# A nanobody interface on a bacterial STAS domain

The target was a bacterial STAS domain-containing protein, shown as a sequence that may cover only one of its domains. The site spanned neighbouring helices and their adjoining loops, where hydrophobic side chains lay among polar ones.

Target sequence: MENKNFTLNFKTSGTVTIVEFSGYLAAGVTERLVPEVESRLVQGCRNFLFDFRGVTMLESAAVAGILSTTEKIVDERQGYLAFCNLNDVSQRVLEMVGVFLYAGCFDTAEEAIAEMTD

Starting nanobody (VHH), 125 residues: QVQLVESGGGVVQPGRSLRLSCAASGSTSDIFFMGWYRQAPGKQRELVASILVSDGFTNYADSVKGRFTISRDNSKNTMYLQMNSLKPEDTAVYYCYALKDIGIAPDSLEDGGYWGQGTQVTVSS

The predicted pose of the binder on its target:
Amino acid sequence: MENKNFTLNFKTSGTVTIVEFSGYLAAGVTERLVPEVESRLVQGCRNFLFDFRGVTMLESAAVAGILSTTEKIVDERQGYLAFCNLNDVSQRVLEMVGVFLYAGCFDTAEEAIAEMTD
Amino acid sequence: QVQLVESGGGVVQPGRSLRLSCAASGSTSDIFFMGWYRQAPGKQRELVASILVSDGFTNYADSVKGRFTISRDNSKNTMYLQMNSLKPEDTAVYYCYALKDIGIAPDSLEDGGYWGQGTQVTVSS
């Protein structure tokens, strides 16, 4: 429990907003993710890439927050969201809870960005 | 440990309804997601509907939106799938799924997920 450190790093590549997730994703992720994504949606950003390269652990509260944010981007705001660099367990969990009913899934950030910019 | 038991499957004509039940027992207090998957012959298992335990947020596959409704009775630890306007393409084995809140590590066989045995739904004229 004492090692629940994570980071979110927001970057831009062209029209794509990249969110780099790192570390132990727990309840605090939602408190950072939701307002940061909402701010960019208000500014007119519509293409998001969630990069999981650095993720080591994924708790249910983080999964719930990711799912609700996915729905907000794709269904509510008519944007596009993709995930990349998911490890096998993270991909399976996100698939099972329905994230990929809304969002794309790519092996690499390069693949995802290419799809989103064409 | 969590055990899931599905019921309510059967054979029905197109346009009819069925209601599936999934009763959860065992260590159920930290389940945070439940859902229904189905697998048609020769196809991969696919998510049909899911529900977040904490606030009731629901997801549906596009193929069932407007026809199927997922719900949950917290007092009985039972999830339901009301399936209306059934079509032949809904024919499948339907599986209940539950996910517990246990930090998810890359190499864990126990990613917190539990499956039922499945119940057959057949829609044919």
């Amino acid at each position: 429990m004492e090692n629940k450190n994570f980071t979110l790093n927001f970057k831009t590549s062209g029209t794509v907003t990249i969110v780099e997730f790192s570390g132990y994703l727990a309840a605090g992720v939602t408190e950072r993710l939701v307002p940061e994504v909402e701010s960019r949606l208000v500014q007119g950003c519509r293409n998001f890439l969630f990069d999981f390269r650095g993720v080591t652990m994924l708790e249910s509260a983080a999964v719930a927050g990711i799912l609700s944010t996915t729905e907000k981007i794709v269904d509510e705001r008519q944007g596009y969201l993709a995930f990349c660099n998911l490890n096998d367990v993270s991909q399976r969990v996100l698939e099972m809870v329905g994230v990929f009913l809304y969002a794309g899934c790519f092996d690499t950030a390069e693949e995802a960005i290419a799809e989103m910019t064409d | 440990q969590v055990q899931l038991v599905e019921s309510g499957g059967g054979v029905v004509q197109p346009g009819r309804s069925l209601r599936l039940s999934c009763a959860a027992s065992g260590s159920t207090s930290d389940i945070f997601f439940m859902g229904w998957y189905r697998q048609a012959p020769g196809k991969q298992r696919e998510l049909v509907a899911s529900i977040l335990v904490s606030d009731g947020f629901t997801n549906y596959a596009d193929s069932v939106k407007g026809r199927f409704t997922i719900s949950r009775d917290n007092s009985k630890n039972t999830m339901y799938l009301q399936m209306n306007s059934l079509k032949p393409e809904d024919t499948a084995v339907y599986y209940c799924y539950a996910l517990k809140d246990i930090g998810i590590a890359p190499d864990s066989l126990e990613d917190g997920g539990y499956w039922g045995q499945g119940t057959q739904v057949t829609v044919s004229s």

Residues are numbered sequentially along each chain, not by an antibody scheme. All structures and binding effects described here were computed, and none is an experimental finding. Each step introduced mutations into the current lead, initially the starting nanobody, and was compared with it.

## The CDR loops and the helical face

The first step, P106K, replaced a CDR3 proline that only grazed the target's Thr56, Asn87 and Val89. The model indicated that the interface remained intact, and the lead was unchanged. Lys106 brushed Val89, while the binder's Leu109 gained contact with the target's Arg92. Such a peripheral position probably had little to lose.

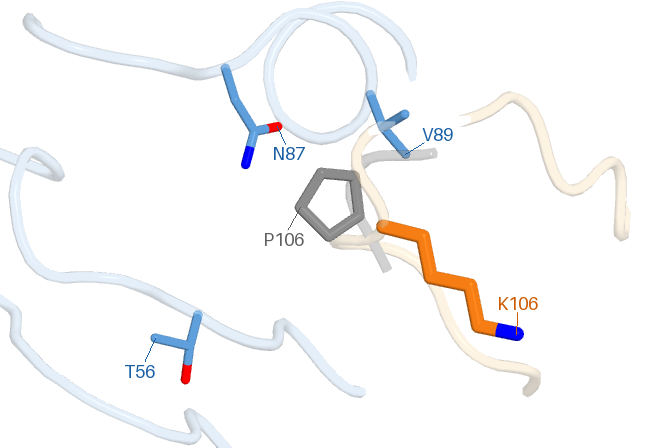
P106K near the target's Thr56, Asn87 and Val89, with the old side chain gray, the new one orange and target residues blue. The close-ups each come from a single predicted structure, whose polar contacts are dashed; some don't hold up in repeat predictions, and the text doesn't count them.

Next, L52I altered a CDR2 leucine resting on the target's Ala64, and Y97S a CDR3 tyrosine against its Met96. The pair left the predicted interaction about the same and was not retained. Ile52 met Leu67 instead, and Ser97 scarcely reached Met96. The binder's Leu99 now lay against that methionine, perhaps compensating for the missing ring.

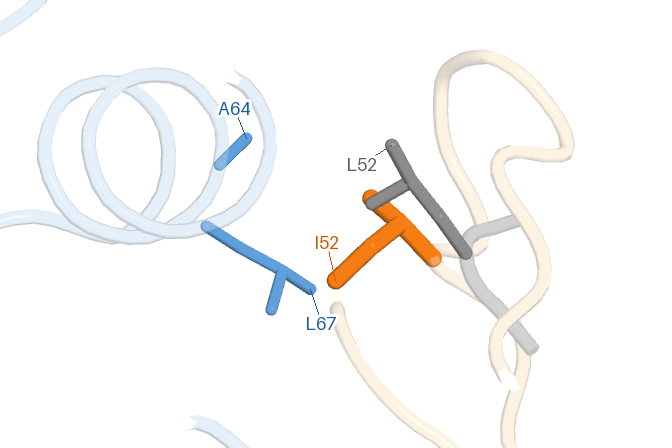
L52I with the target's Ala64 and Leu67.

F32M changed a CDR1 phenylalanine that covered the target's Ser60 and Val63, while T58N changed a CDR2 threonine at the edge of its Tyr102. Together they were predicted to disfavor complex formation. The variant could not be placed reliably. Exchanging a rigid ring for a flexible chain was a plausible cause, although the mutations were not separated.

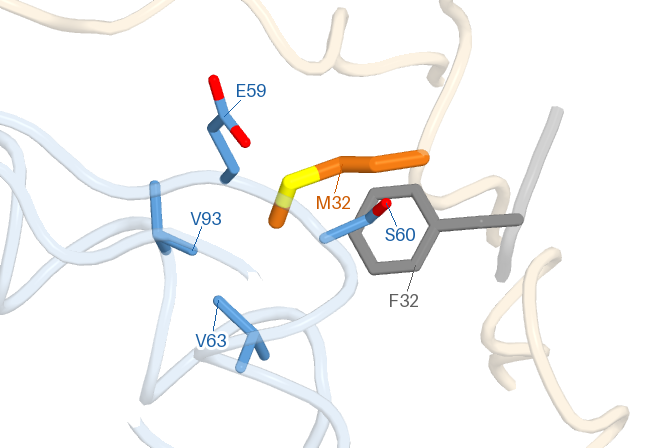
F32M with the target's Glu59, Ser60, Val63 and Val93.

D101S shortened a CDR3 aspartate that lay against the target's Ser60 and hydrogen-bonded to it. With this mutation, predicted affinity fell. No dependable binding geometry emerged, suggesting that serine lacked the reach or charge to replace the carboxylate as a partner for the hydroxyl.

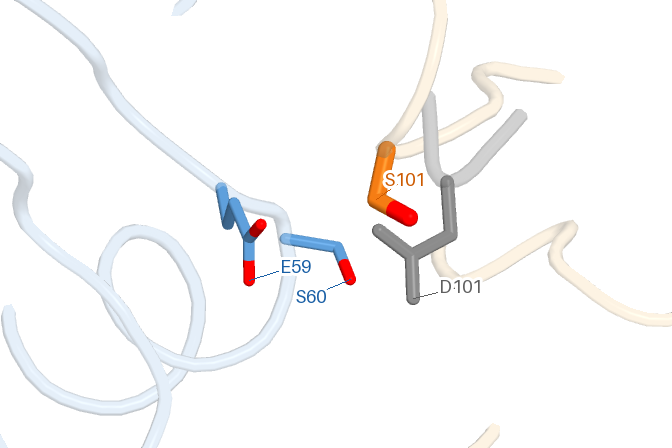
D101S with the target's Glu59 and Ser60.

D107S made the same substitution at a CDR3 position without lasting target contact. The modelled interface held, and the lead stayed. Ser107 was equally detached, although the binder's Asp111 settled against the target's Arg92. An aspartate evidently mattered less when it had no partner.

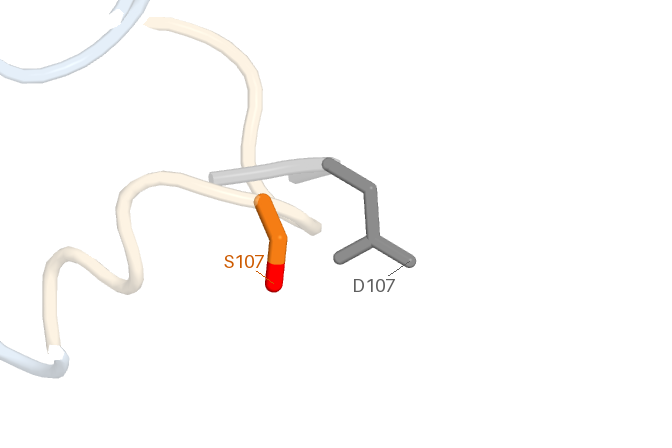
D107S, with no target residue near enough to be drawn.

F32Y added a hydroxyl to the ring over the target's Ser60 and Val63. It came with I104V, which trimmed a CDR3 isoleucine that contacted Leu58, Val89 and Val93 and shared a backbone hydrogen bond with Leu58. The predicted interaction weakened, and the binder's position became uncertain. Either added polarity or reduced hydrophobic filling could have been responsible.

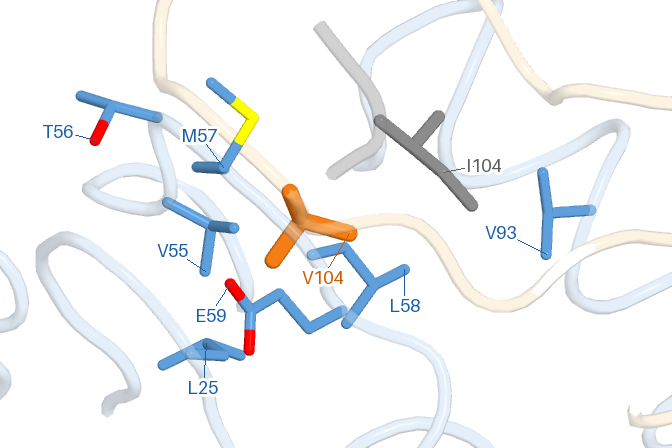
I104V, laid onto the earlier design's pose, with target residues including Met57, Leu58 and Val93.

F33Y modified the adjacent CDR1 phenylalanine, which sat among the target's Val63, Ala64, Leu67 and Val97. It was predicted to disfavor the complex, and no convincing arrangement was found. This nonpolar patch probably offered neither room nor a partner for a hydroxyl.

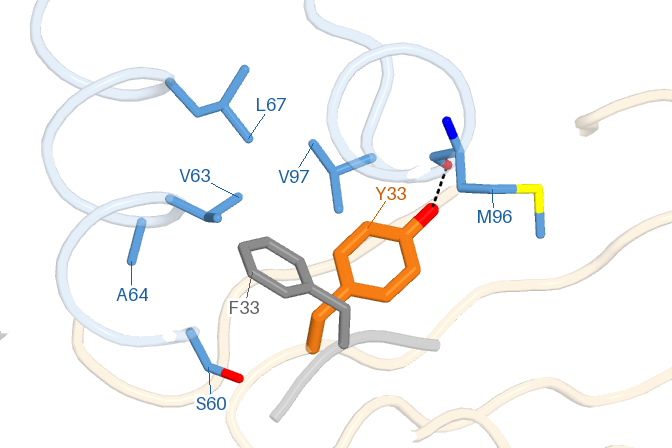
F33Y with target residues including Val63, Ala64, Leu67 and Val97.

F33G removed that side chain altogether, while L52D put a charge in place of the leucine on the target's Ala64. When both were introduced, computed affinity fell. The variant had no well-defined placement. An emptied hydrophobic contact and a carboxylate beside nonpolar surface were both possible liabilities.

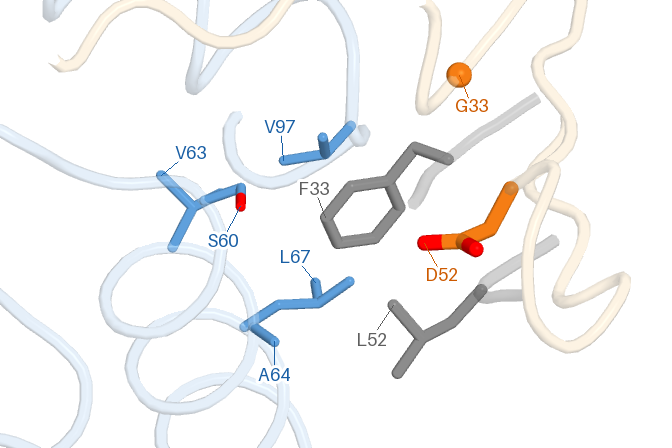
F33G and L52D with the target's Ser60, Val63, Ala64, Leu67 and Val97.

F32L again replaced the ring on the target's Ser60 and Val63, this time with D111S at a CDR3 aspartate that skimmed Arg92 and Val93. The model indicated a weaker interface and gave no trustworthy geometry. Hydrophobicity alone may not have sufficed at position 32, though the lost charge could also have contributed.

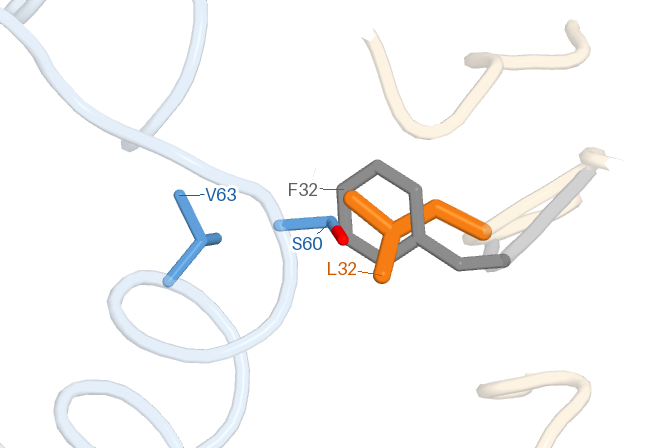
F32L, laid onto the earlier design's pose, with the target's Ser60 and Val63.

F32Q changed the same phenylalanine, over Ser60 and Val63, on its own. The predicted interaction weakened, again without a reliable placement. This isolated result, consistent with the paired ones, suggested that the surface preferred a flat, entirely nonpolar ring.

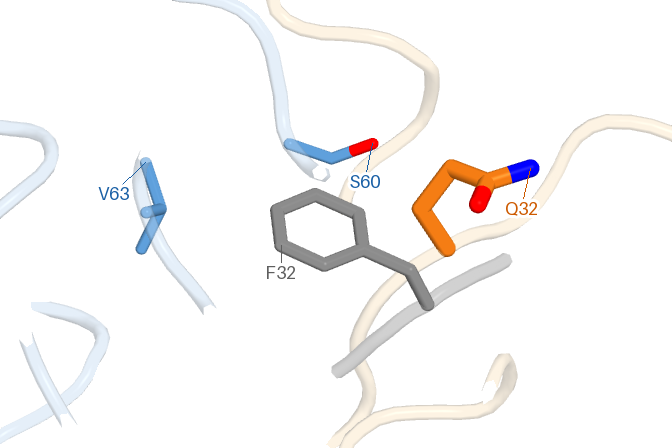
F32Q with the target's Ser60 and Val63.

S50E replaced a CDR2 serine hydrogen-bonded to the target's Val97 backbone, and D101S again altered the partner of its Ser60. The combination was predicted to disfavor complex formation, leaving the geometry unresolved. Since D101S had done this alone, the glutamate's effect could not be judged.

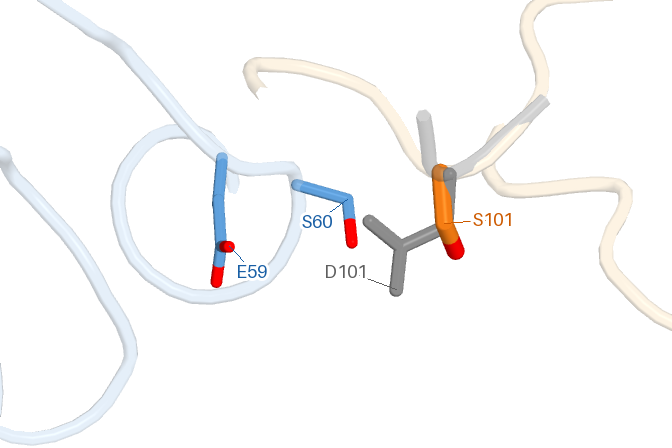
D101S, laid onto the earlier design's pose, with the target's Glu59 and Ser60.

## CDR3, CDR1 and the surface around Ser60

I102F and G112Y placed aromatic rings at two CDR3 positions that had no persistent target contact. With both present, predicted affinity rose greatly, and the variant became the current lead. Phe102 lay against the target's Ser60 and Val93, whereas Tyr112 made no steady contact. The binder's Gly103 gained a backbone hydrogen bond with Ser60, and its framework Lys65 formed a salt bridge with Asp75. Its Phe57 shifted from Leu67 to Ser68, and Asp101 lost its packing on Ser60. Burial of the new phenylalanine was a plausible explanation, but neither mutation was tested alone.

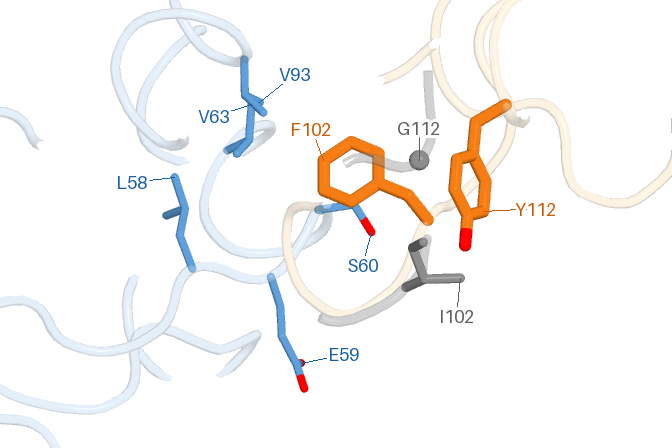
I102F and G112Y with the target's Leu58, Glu59, Ser60, Val63 and Val93.

F33V shortened the CDR1 phenylalanine, which in this lead rested only on the target's Val97. The model indicated a much stronger interface, and the mutation was carried forward. Val33 kept that contact, the binder's Ser50 regained its bond to the Val97 backbone, and Phe57 returned to Leu67. The hydrogen bond from framework Tyr37 moved from the target's Met96 backbone to Glu95. A compact hydrophobic residue probably let the surfaces seat better now that Phe102 was present.

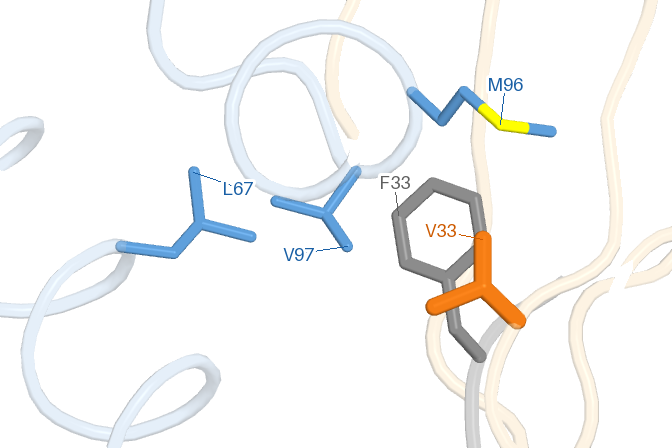
F33V with the target's Leu67, Met96 and Val97.

Within CDR3, G103I replaced a glycine whose backbone now bonded to the target's Tyr24, and A105G an alanine that held Leu58 through side-chain contact and a backbone hydrogen bond. The predicted interaction strengthened, and this variant became the current lead. Ile103 lay along Glu59, while Gly105 only grazed Thr56 and Met57. The binder's Ile104 recovered its backbone bond with Leu58 and its contacts with Val89 and Val93, although Phe32 left Val63 and Leu109 left Arg92. Together the mutations appeared to reseat the loop, returning Ile104 to hydrophobic surroundings.

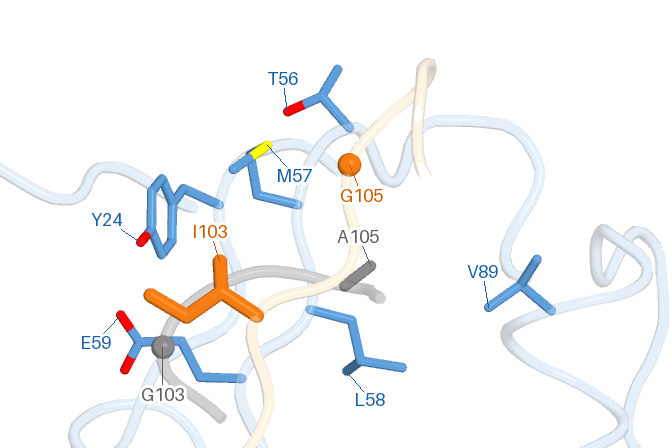
G103I and A105G with target residues including Tyr24, Met57, Leu58 and Glu59.

I103L altered the isoleucine on the target's Glu59, and Y112D the tyrosine that had come to rest on its Val89. Complex formation was predicted to be essentially unaffected, so the lead stood. Leu103 reached Tyr24 and Met57 as well as Glu59, and Asp112 formed a salt bridge with Arg92. These gains may merely have offset the lost aromatic contact and the cost of desolvating the charges.

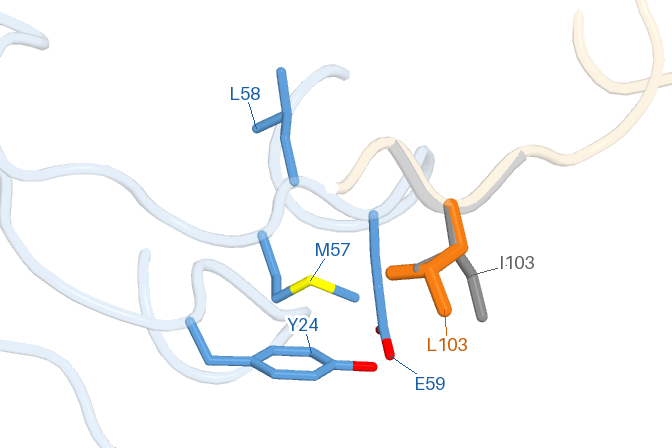
I103L with the target's Tyr24, Met57, Leu58 and Glu59.

## The flank from Met96 to Tyr102

In CDR2, T58Y enlarged the threonine bordering the target's Tyr102, while N59I replaced an asparagine that contacted Leu67 and Tyr102 and hydrogen-bonded to the latter. With these mutations, predicted affinity fell. Tyr58 remained marginal, and Ile59 touched Leu67, Gly98, Leu101 and Tyr102 but could not make the hydrogen bond. The binder's Lys65 also lost its salt bridge with Asp75. Broader nonpolar contact apparently did not repay these polar losses.

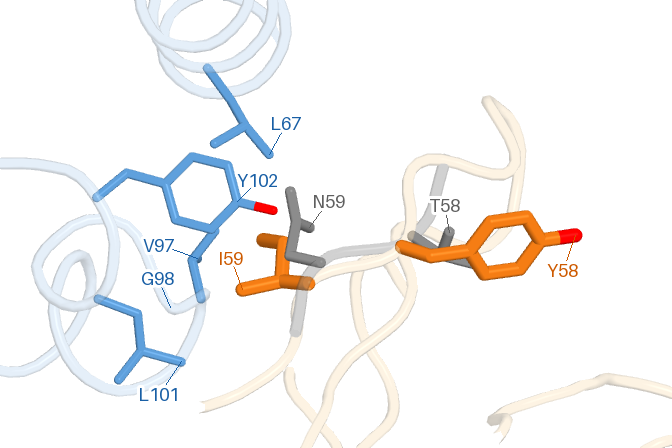
N59I and T58Y with the target's Leu67, Val97, Gly98, Leu101 and Tyr102.

V33I lengthened the valine on the target's Val97, and P106A replaced the proline skimming its Thr56 and Met57. The model indicated a weaker interface. Ile33 still met Val97 and Ala106 stayed peripheral, but the binder's Phe32 lost Val97 and its Leu52 lost Leu67, while Trp115 gained Met96. Because position 106 had tolerated lysine earlier, crowding at position 33 seemed likelier, though it was not isolated.

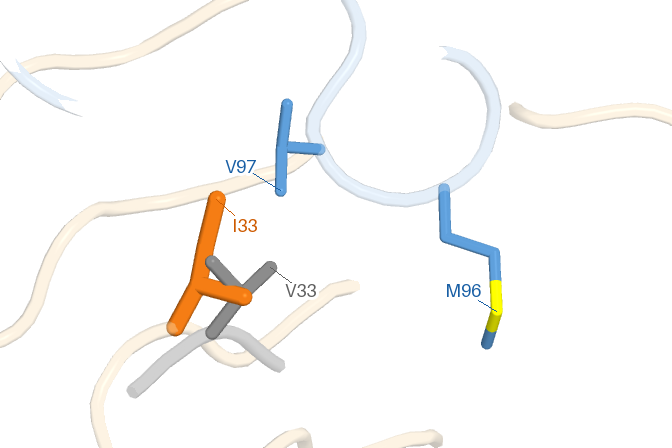
V33I with the target's Met96 and Val97.

Y97V replaced the tyrosine that lay against the target's Met96 and bonded to its backbone. The predicted interaction was left about the same, and the lead was kept. The new valine still touched Met96 without the hydrogen bond, suggesting, like the earlier serine, that this ring was dispensable.

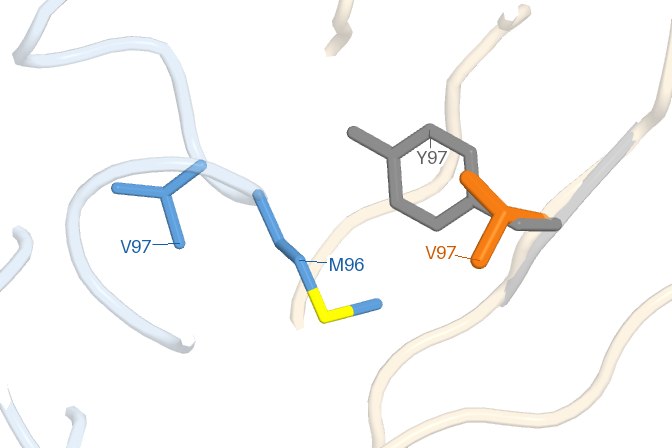
Y97V with the target's Met96 and Val97.

## The interface as a whole

The best design carried F33V, I102F, G103I, A105G and G112Y. It was predicted to bind far better than the starting nanobody, with a confidently modelled interface.

Final sequence: QVQLVESGGGVVQPGRSLRLSCAASGSTSDIFVMGWYRQAPGKQRELVASILVSDGFTNYADSVKGRFTISRDNSKNTMYLQMNSLKPEDTAVYYCYALKDFIIGPDSLEDYGYWGQGTQVTVSS

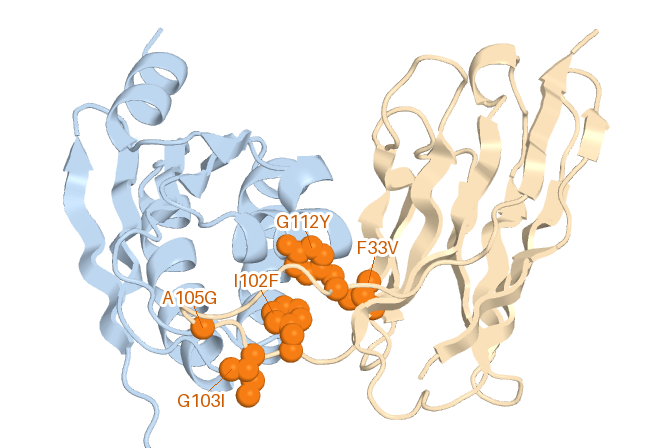
The final complex, with the target pale blue, the binder pale orange and side chains differing from the start as orange spheres.

The predictions favored hydrophobic coverage of the target's Val63, Ala64, Leu67, Val89, Val93 and Val97, with side chains of suitable size. On the binder, this meant phenylalanine at positions 32 and 102, a compact valine at 33, nonpolar support from Leu52 and Phe57, and a CDR3 arranged so that Ile104 met the target's Leu58 through both backbone and side chain.

Polar contacts accompanied this core: the binder's Asp101 with Ser60, Asn59 with Tyr102, Ser50 with the Val97 backbone and Lys65 with Asp75. Only the Asp101 position was tested alone. Binder positions 97, 106 and 107 appeared permissive, and 103 and 112 accepted a joint change. The predictions argued against replacing Phe32, shortening Asp101, putting tyrosine at position 33 or enlarging the valine there, and trading the Asn59 hydrogen bond for hydrophobic bulk, although the last two cautions rested on paired mutations.